User: The target is ferrous iron transport protein A from a Lentisphaerota bacterium: MEKVLTGSEMTLADLPIGMKAVIVGMTDAMRGRKKFADAGMVAGTELAMEGHAPFGSLLRVRVMDSSLTLHKNDGANILVKAY

The starting antibody Fv is: VH: EVKLEESGGGLVQPGGSMKLSCAASGFDLSVTFMDWVRQSPEKGLEWVAEIRSKSNNFATNYAESVKGRFTISRDDSRSVVYLQMNNLKPEDTGIYYCTGSGLYYWGQGTTLTVSS VL: DIVLTQSPASLAVSLGQRATISCRASESVTDKYVNDLNWFQQKAGQPPKFLIYAASNLVSGVPARFSGSGSGTDFSLIIHPVEEDDTAVYFCQQPDKYPLTFGGGTKLEIK

Structure prediction before any mutation:
Amino acid sequence: MEKVLTGSEMTLADLPIGMKAVIVGMTDAMRGRKKFADAGMVAGTELAMEGHAPFGSLLRVRVMDSSLTLHKNDGANILVKAY
Amino acid sequence: EVKLEESGGGLVQPGGSMKLSCAASGFDLSVTFMDWVRQSPEKGLEWVAEIRSKSNNFATNYAESVKGRFTISRDDSRSVVYLQMNNLKPEDTGIYYCTGSGLYYWGQGTTLTVSS
Amino acid sequence: DIVLTQSPASLAVSLGQRATISCRASESVTDKYVNDLNWFQQKAGQPPKFLIYAASNLVSGVPARFSGSGSGTDFSLIIHPVEEDDTAVYFCQQPDKYPLTFGGGTKLEIK
Repeated sequence: MEKVLTGSEMTLADLPIGMKAVIVGMTDAMRGRKKFADAGMVAGTELAMEGHAPFGSLLRVRVMDSSLTLHKNDGANILVKAY
Repeated sequence: EVKLEESGGGLVQPGGSMKLSCAASGFDLSVTFMDWVRQSPEKGLEWVAEIRSKSNNFATNYAESVKGRFTISRDDSRSVVYLQMNNLKPEDTGIYYCTGSGLYYWGQGTTLTVSS
Repeated sequence: DIVLTQSPASLAVSLGQRATISCRASESVTDKYVNDLNWFQQKAGQPPKFLIYAASNLVSGVPARFSGSGSGTDFSLIIHPVEEDDTAVYFCQQPDKYPLTFGGGTKLEIK
């Protein structure tokens, strides 16, 4: 497995509520890359973390004017930098 | 409410060992990367070690001054992060903070004193 | 290692005035996506508190009188207007490359 050596990279699942970030890539374990790309979640995409479901495994993010919901396991494979 | 609670600090002689623990609550540790940061009057704030989550294969990084002596580890099922410190030196003296999500969350710190 | 040099080491500012704290990096912390320079506040007896990420973005709950600017190697934290609650040590921090590094700190006092 290839390690990306940056100190500021985190996963989308790591991103605290209220922070903004930019997508910088995805891990090799990422599944369903096409569905996320079709939803606009590609390198360079800016987003804001809106919430973590209280009792579930869902993340809610804002991309431009839209809210997207994704599983935290998918979010753990989306690499971001807080921007 | 996110809480990070360090424990395990104390007085130890040079060459000794100590293990710090950090109990995490209020967030899902299993998807979070964690760092230890220490603070002393002489050196200020100093990053010590980082451990990434399972999705990043638990990758670790260490400050050069502690490589080979310190080991960061995690037990996600118990929501705890550890710092095993061996061959301690006087310059390791300081307050050790557990931090999470890119230094966003901080514990209260636990004090390590290395002195003969 | 990226060395962060803060200036001044300490300053005293009257209530309501402007405090400006500088941080210079020994090499650029700006990349394609972000200006990777953070600011922290530490009050006596407390852990550091995250104030600003990516040079200019305020962490949720931080008052708007805090602002940050800069890119590349030169960064500033501005507090205006200064309030009594702002007495603290302020640190810049770069997360861009391992090892993560902090500035030496700037002590702000209200005179």

Where does it sit?

Reply: Numbering each chain sequentially, VH meets the target around Asp14, Lys72 and Ala76, while VL covers the Thr6 to Ser8 loop and the region around Met19 and Lys81. Residues without a VH or VL label are the target's. All structures and outcomes here come from computation, not from an assay.

User: Is predicted binding gained or reduced with VL tyrosine 53 to serine?

Reply: Greatly reduced. This framework tyrosine rests against Met19, Ala82 and Tyr83 and hydrogen-bonds to the Lys20 backbone. Serine is probably too short to do either, and the candidate has no reliable docking position. The starting design remains the reference, the best so far.

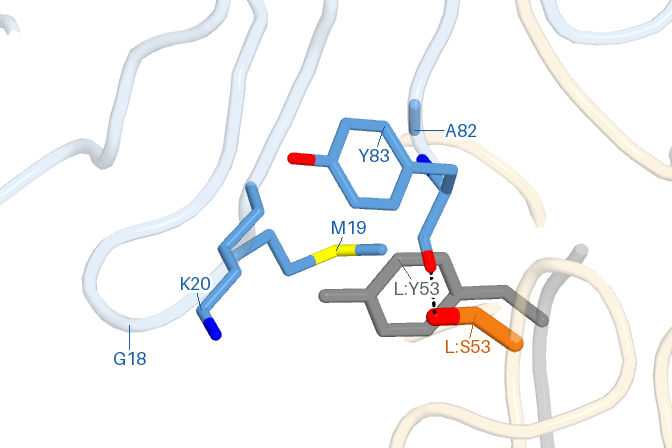
VL tyrosine 53 to serine near Met19, Lys20 and Tyr83, with the old side chain gray, the new orange and target residues blue. Each close-up shows one of several predicted models, with close polar atoms joined by dashes; the text goes by what most predictions agree on, which may be fewer bonds.

User: Does VH asparagine 56 to valine weaken predicted binding?

Reply: No, it strengthens it. In CDR-H2, asparagine only grazes Thr11, Thr27 and Leu79, whereas valine settles against Leu79, plausibly a better partner for a nonpolar group. VH Thr32 also gains contact with Asp14, and VH Ser101 shifts its hydrogen bond from that residue's backbone to its side chain. This becomes the reference.

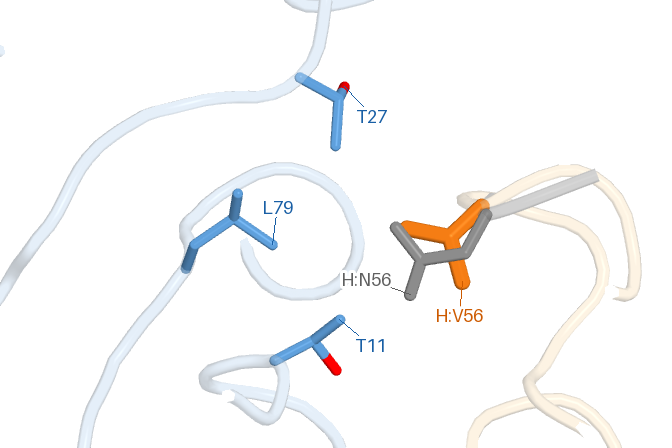
VH asparagine 56 to valine, with Thr11, Thr27 and Leu79.

User: Should VH serine 101 to methionine with VL aspartate 96 to leucine be considered a gain-of-binding candidate?

Reply: No, it loses much of its predicted binding. In CDR-H3, methionine replaces the hydrogen bond to Asp14 with simple contact against Asp14 and Pro16. In CDR-L3, leucine loses a backbone hydrogen bond to Gly7 and only brushes that loop and Lys81. Either mutation could be responsible, and neither is kept.

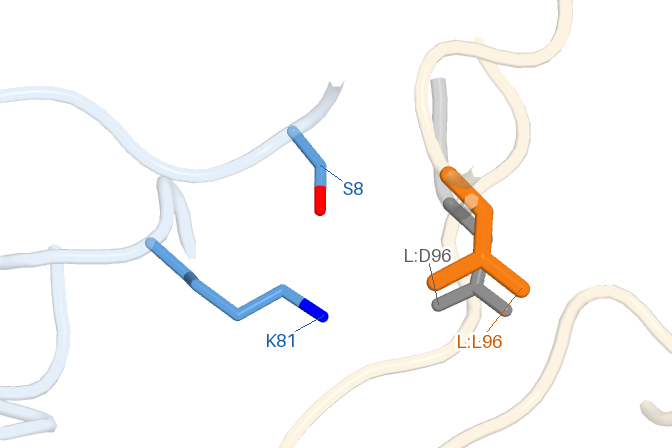
VL aspartate 96 to leucine, with Ser8 and Lys81.

User: Sort VH phenylalanine 33 to arginine with VH arginine 52 to glutamine: predicted stronger, weaker or no change?

Reply: A stronger predicted binder. In CDR-H1, arginine gives up phenylalanine's contact with Met10 but hydrogen-bonds to the Gly7 backbone, while its own backbone bonds to Asp14. In CDR-H2, glutamine trades a bond to the Thr6 backbone for contact with Leu5, which VH Val56 now meets too. An arginine thus still reaches this loop, perhaps from a better angle. The mutations share the credit and enter the reference together.

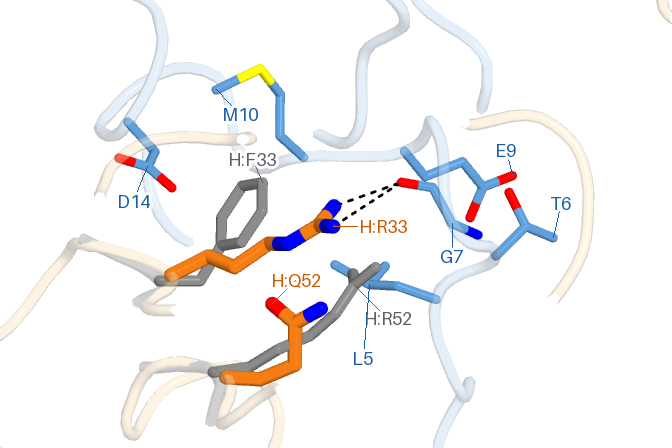
VH phenylalanine 33 to arginine and arginine 52 to glutamine, with Leu5, Thr6, Gly7, Met10 and Asp14.

User: Briefly: VL proline 95 to leucine and predicted binding?

Reply: Little effect. Both residues touch Ser8 and form a backbone-to-backbone hydrogen bond with it. Leucine adds contact with Gly7 to no evident benefit, so the reference stands.

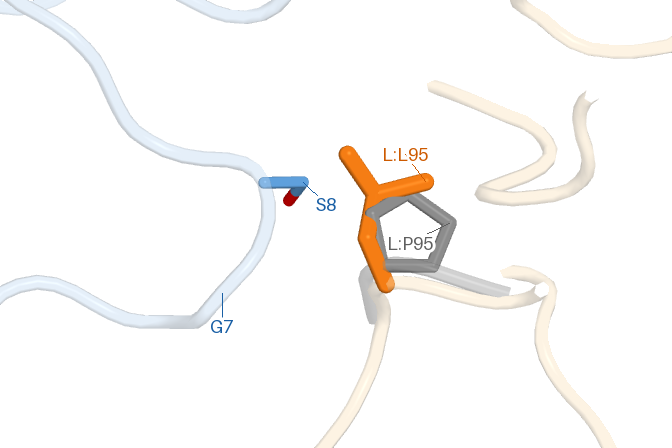
VL proline 95 to leucine, with Gly7 and Ser8.

User: Is binding expected to be gained or reduced with VL tyrosine 98 to asparagine?

Reply: Neither; it's about unchanged in the prediction. The CDR-L3 ring lies against Thr6 and Gly7, while asparagine merely skims Val4 and Leu5. VH Arg33 also loses its bond to Gly7. The contacts don't explain why this costs so little. Tyrosine stays.

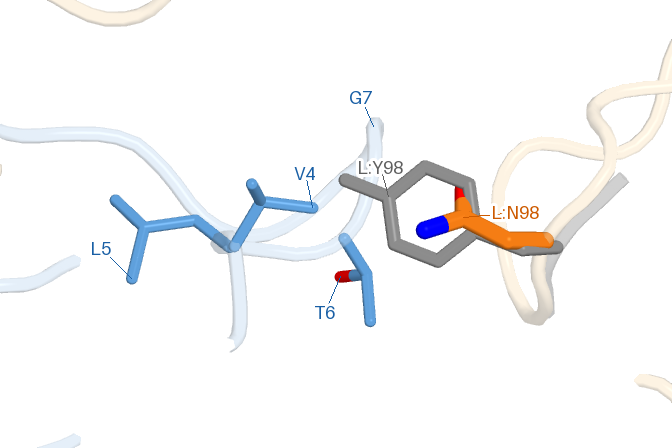
VL tyrosine 98 to asparagine, with Val4, Leu5, Thr6 and Gly7.

User: Does VL proline 95 to methionine weaken modelled binding?

Reply: No, it looks essentially unaffected. Like leucine, methionine adds contact with Gly7 and preserves the backbone bond to Ser8, suggesting that the main chain matters most here. The reference keeps proline.

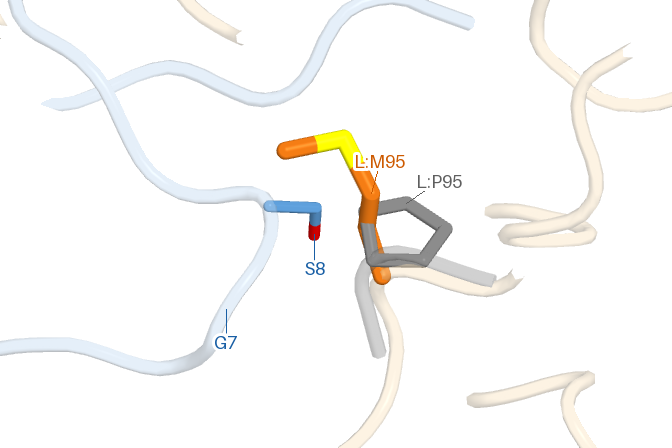
VL proline 95 to methionine, with Gly7 and Ser8.

User: Should VH threonine 32 to lysine with VH arginine 33 to tyrosine count as a predicted gain?

Reply: No, it's a large predicted loss. In the reference, threonine touches Asp14 and arginine bonds to Gly7 and Asp14. The candidate has no dependable placement, so its contacts can't be read or the blame divided. Both mutations are dropped.

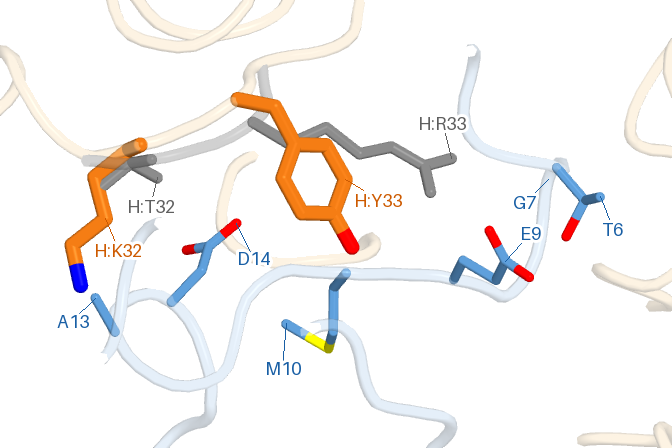
VH threonine 32 to lysine and arginine 33 to tyrosine, overlaid on the reference pose near Gly7, Met10 and Asp14.

User: Which predicted bin takes VL valine 34 to alanine: stronger, weaker or no change?

Reply: Stronger binder, as modelled. Valine in CDR-L1 touches Lys81 and Tyr83; alanine keeps only Tyr83. Lys81 now meets VL Tyr33 and forms a salt bridge with VL Asp36, so the smaller side chain may give it room. VL Tyr53 gains contact with Lys20, although VH Gln52 leaves Leu5 and VH Ser101 loses Pro16 and the Asp14 backbone. This is the new reference.

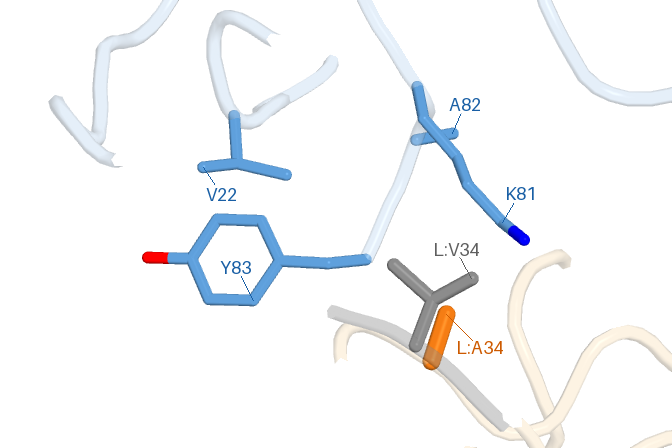
VL valine 34 to alanine, with Val22, Lys81 and Tyr83.

User: Briefly: VH arginine 33 to leucine?

Reply: It severely impairs predicted binding, leaving no trustworthy pose. Leucine lacks the reach and hydrogen-bond donors that arginine offers the Gly7 backbone. Arginine stays.

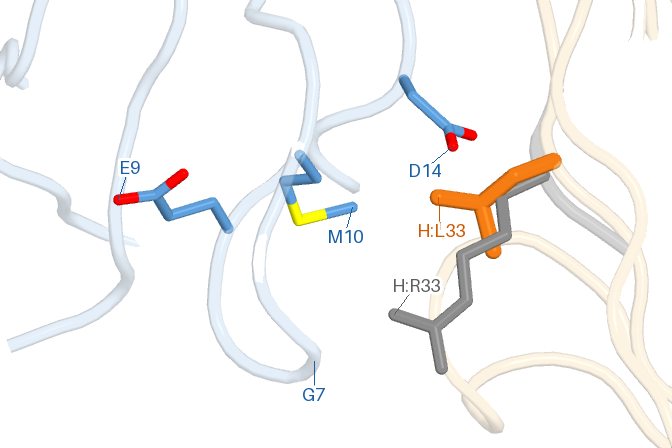
VH arginine 33 to leucine, overlaid on the reference pose near Gly7, Met10 and Asp14.

User: Is computed binding gained or reduced with VH arginine 33 to isoleucine?

Reply: Sharply reduced, again with no reliable pose, so the reference holds. Nonpolar phenylalanine was tolerated here alongside VH Arg52, so the loop may favor having an arginine from one position or the other. The Gly7 bond alone can't be the explanation, since the VL Asn98 candidate loses it at little cost.

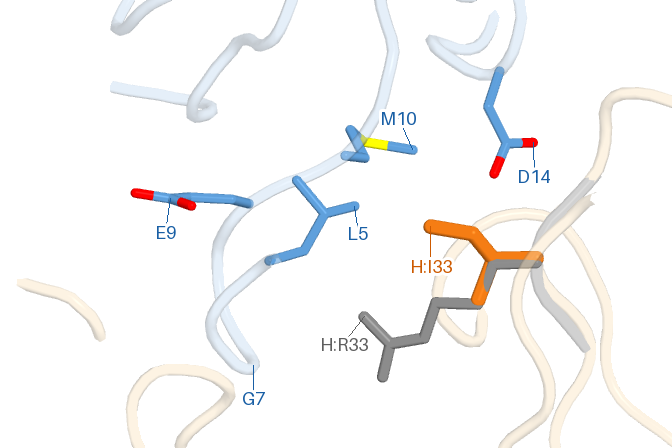
VH arginine 33 to isoleucine, overlaid on the reference pose near Leu5, Gly7 and Asp14.

User: Does VL tyrosine 53 to phenylalanine weaken predicted binding?

Reply: Yes, it does. The ring still lies against Met19, Lys20 and Ala82 and adds Tyr83, but without the hydroxyl it loses the hydrogen bond to the Lys20 backbone. A new bond from VL Asn57 to Lys20 apparently doesn't compensate. Tyrosine is retained.

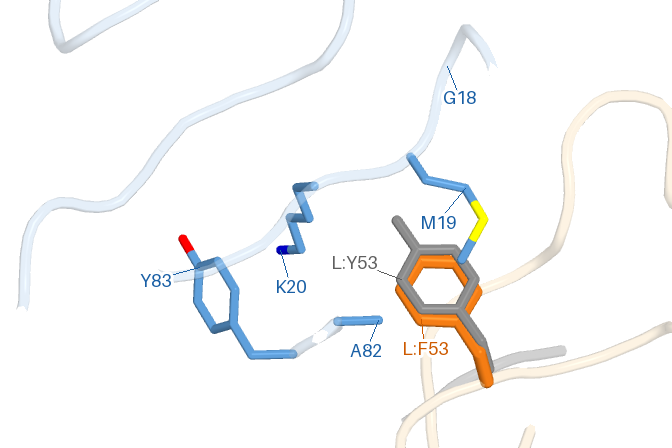
VL tyrosine 53 to phenylalanine, with Met19, Lys20, Ala82 and Tyr83.

User: Should VH arginine 33 to tyrosine with VL serine 60 to leucine be considered a gain-of-binding candidate?

Reply: No, predicted binding falls steeply. Tyrosine keeps the backbone bond to Asp14 and lies against Leu5, Met10 and Thr11, but the Gly7 bond goes, as does VH Val31's contact with Lys72. VL position 60, in CDR-L2, only grazes Ile17 with either residue. Losing arginine is the likelier cause, though this pair doesn't isolate it. Neither is kept.

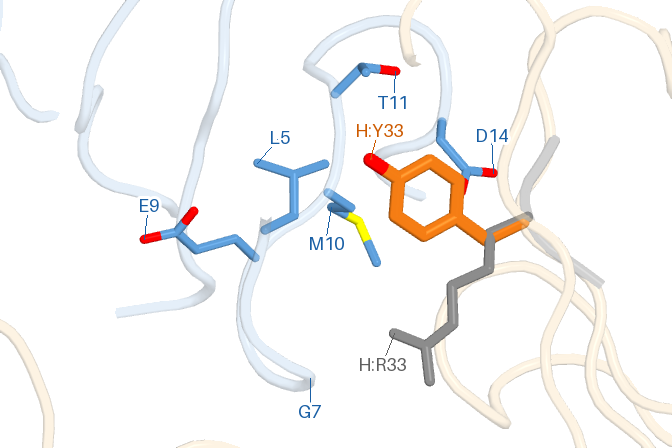
VH arginine 33 to tyrosine, with Leu5, Gly7, Met10, Thr11 and Asp14.

User: Sort VH serine 101 to asparagine: predicted stronger, weaker or no change?

Reply: A much weaker predicted binder, with no credible placement. Serine hydrogen-bonds to Asp14. Asparagine is polar too, so its extra bulk may be the problem, which would also fit the earlier methionine candidate. Serine stays.

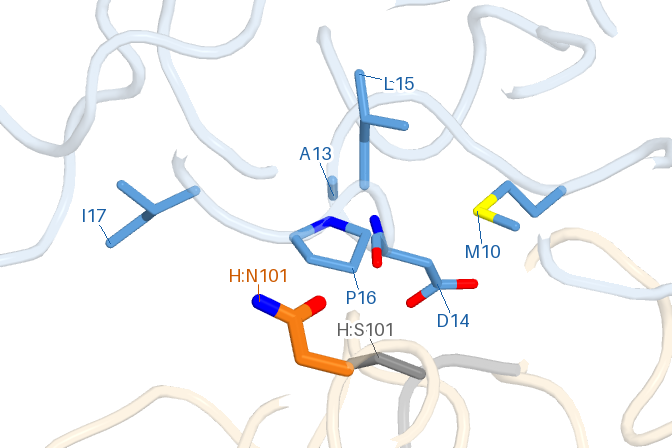
VH serine 101 to asparagine, with Ala13, Asp14 and Pro16.

User: Briefly: VL aspartate 36 to leucine with VL tyrosine 53 to methionine?

Reply: The pair impairs predicted binding. Leucine in CDR-L1 touches Ser8 and Lys81 but can't form aspartate's salt bridge, and VL Asp96 loses its bridge to Lys81 too. Methionine covers Met19, Ala82 and Tyr83 without bonding to Lys20. Either loss could matter, and the reference is unchanged.

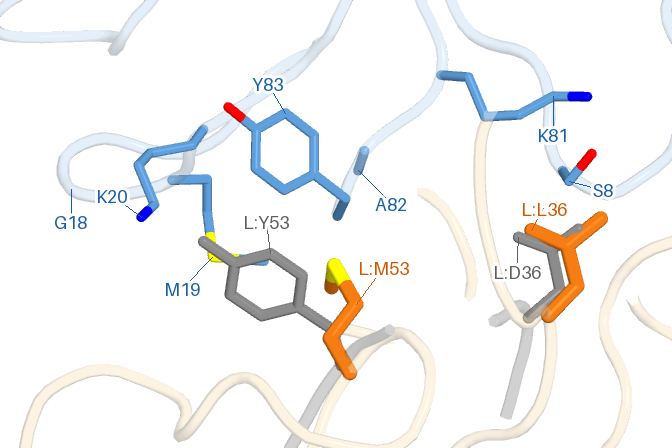
VL aspartate 36 to leucine and tyrosine 53 to methionine, with Ser8, Met19, Lys20 and Lys81.

User: Which design is best overall?

Reply: The reference carrying VH Arg33, VH Gln52, VH Val56 and VL Ala34. It is predicted to bind far better than the start, with a confidently modelled interface: VH: EVKLEESGGGLVQPGGSMKLSCAASGFDLSVTRMDWVRQSPEKGLEWVAEIQSKSVNFATNYAESVKGRFTISRDDSRSVVYLQMNNLKPEDTGIYYCTGSGLYYWGQGTTLTVSS VL: DIVLTQSPASLAVSLGQRATISCRASESVTDKYANDLNWFQQKAGQPPKFLIYAASNLVSGVPARFSGSGSGTDFSLIIHPVEEDDTAVYFCQQPDKYPLTFGGGTKLEIK

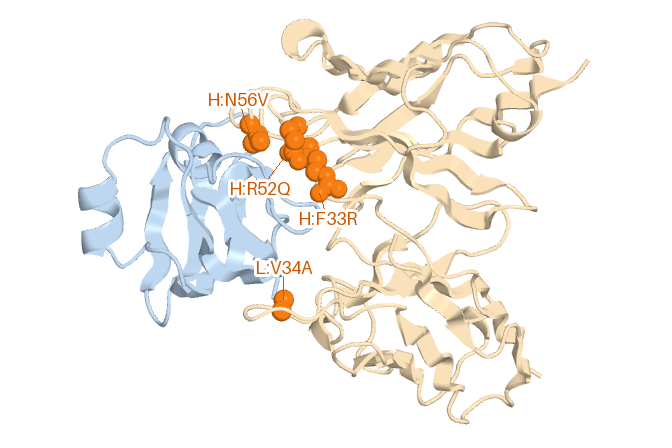
The final complex, with the target pale blue, the binder pale orange and side chains that differ from the start as orange spheres.

User: What does this target want from a binder?

Reply: The predictions favor arginine at VH 33, paired with glutamine at VH 52, facing the Gly7 loop; a small serine at VH 101 bonding to Asp14; and tyrosine at VL 53, with its ring on Met19 and its hydroxyl on the Lys20 backbone. They also favor nonpolar valine at VH 56 and compact alanine at VL 34.

The best model pairs Lys81 with VL Asp31, Asp36 and Asp96, and Lys72 with VH Asp28, though none of these aspartates is changed alone. VL 95 and VL 98 tolerate the replacements tried. The predictions argue against swapping VH Arg33 for a hydrophobic residue, enlarging VH Ser101 or removing the hydroxyl of VL Tyr53 and, less certainly, against stripping negative charge from around Lys81.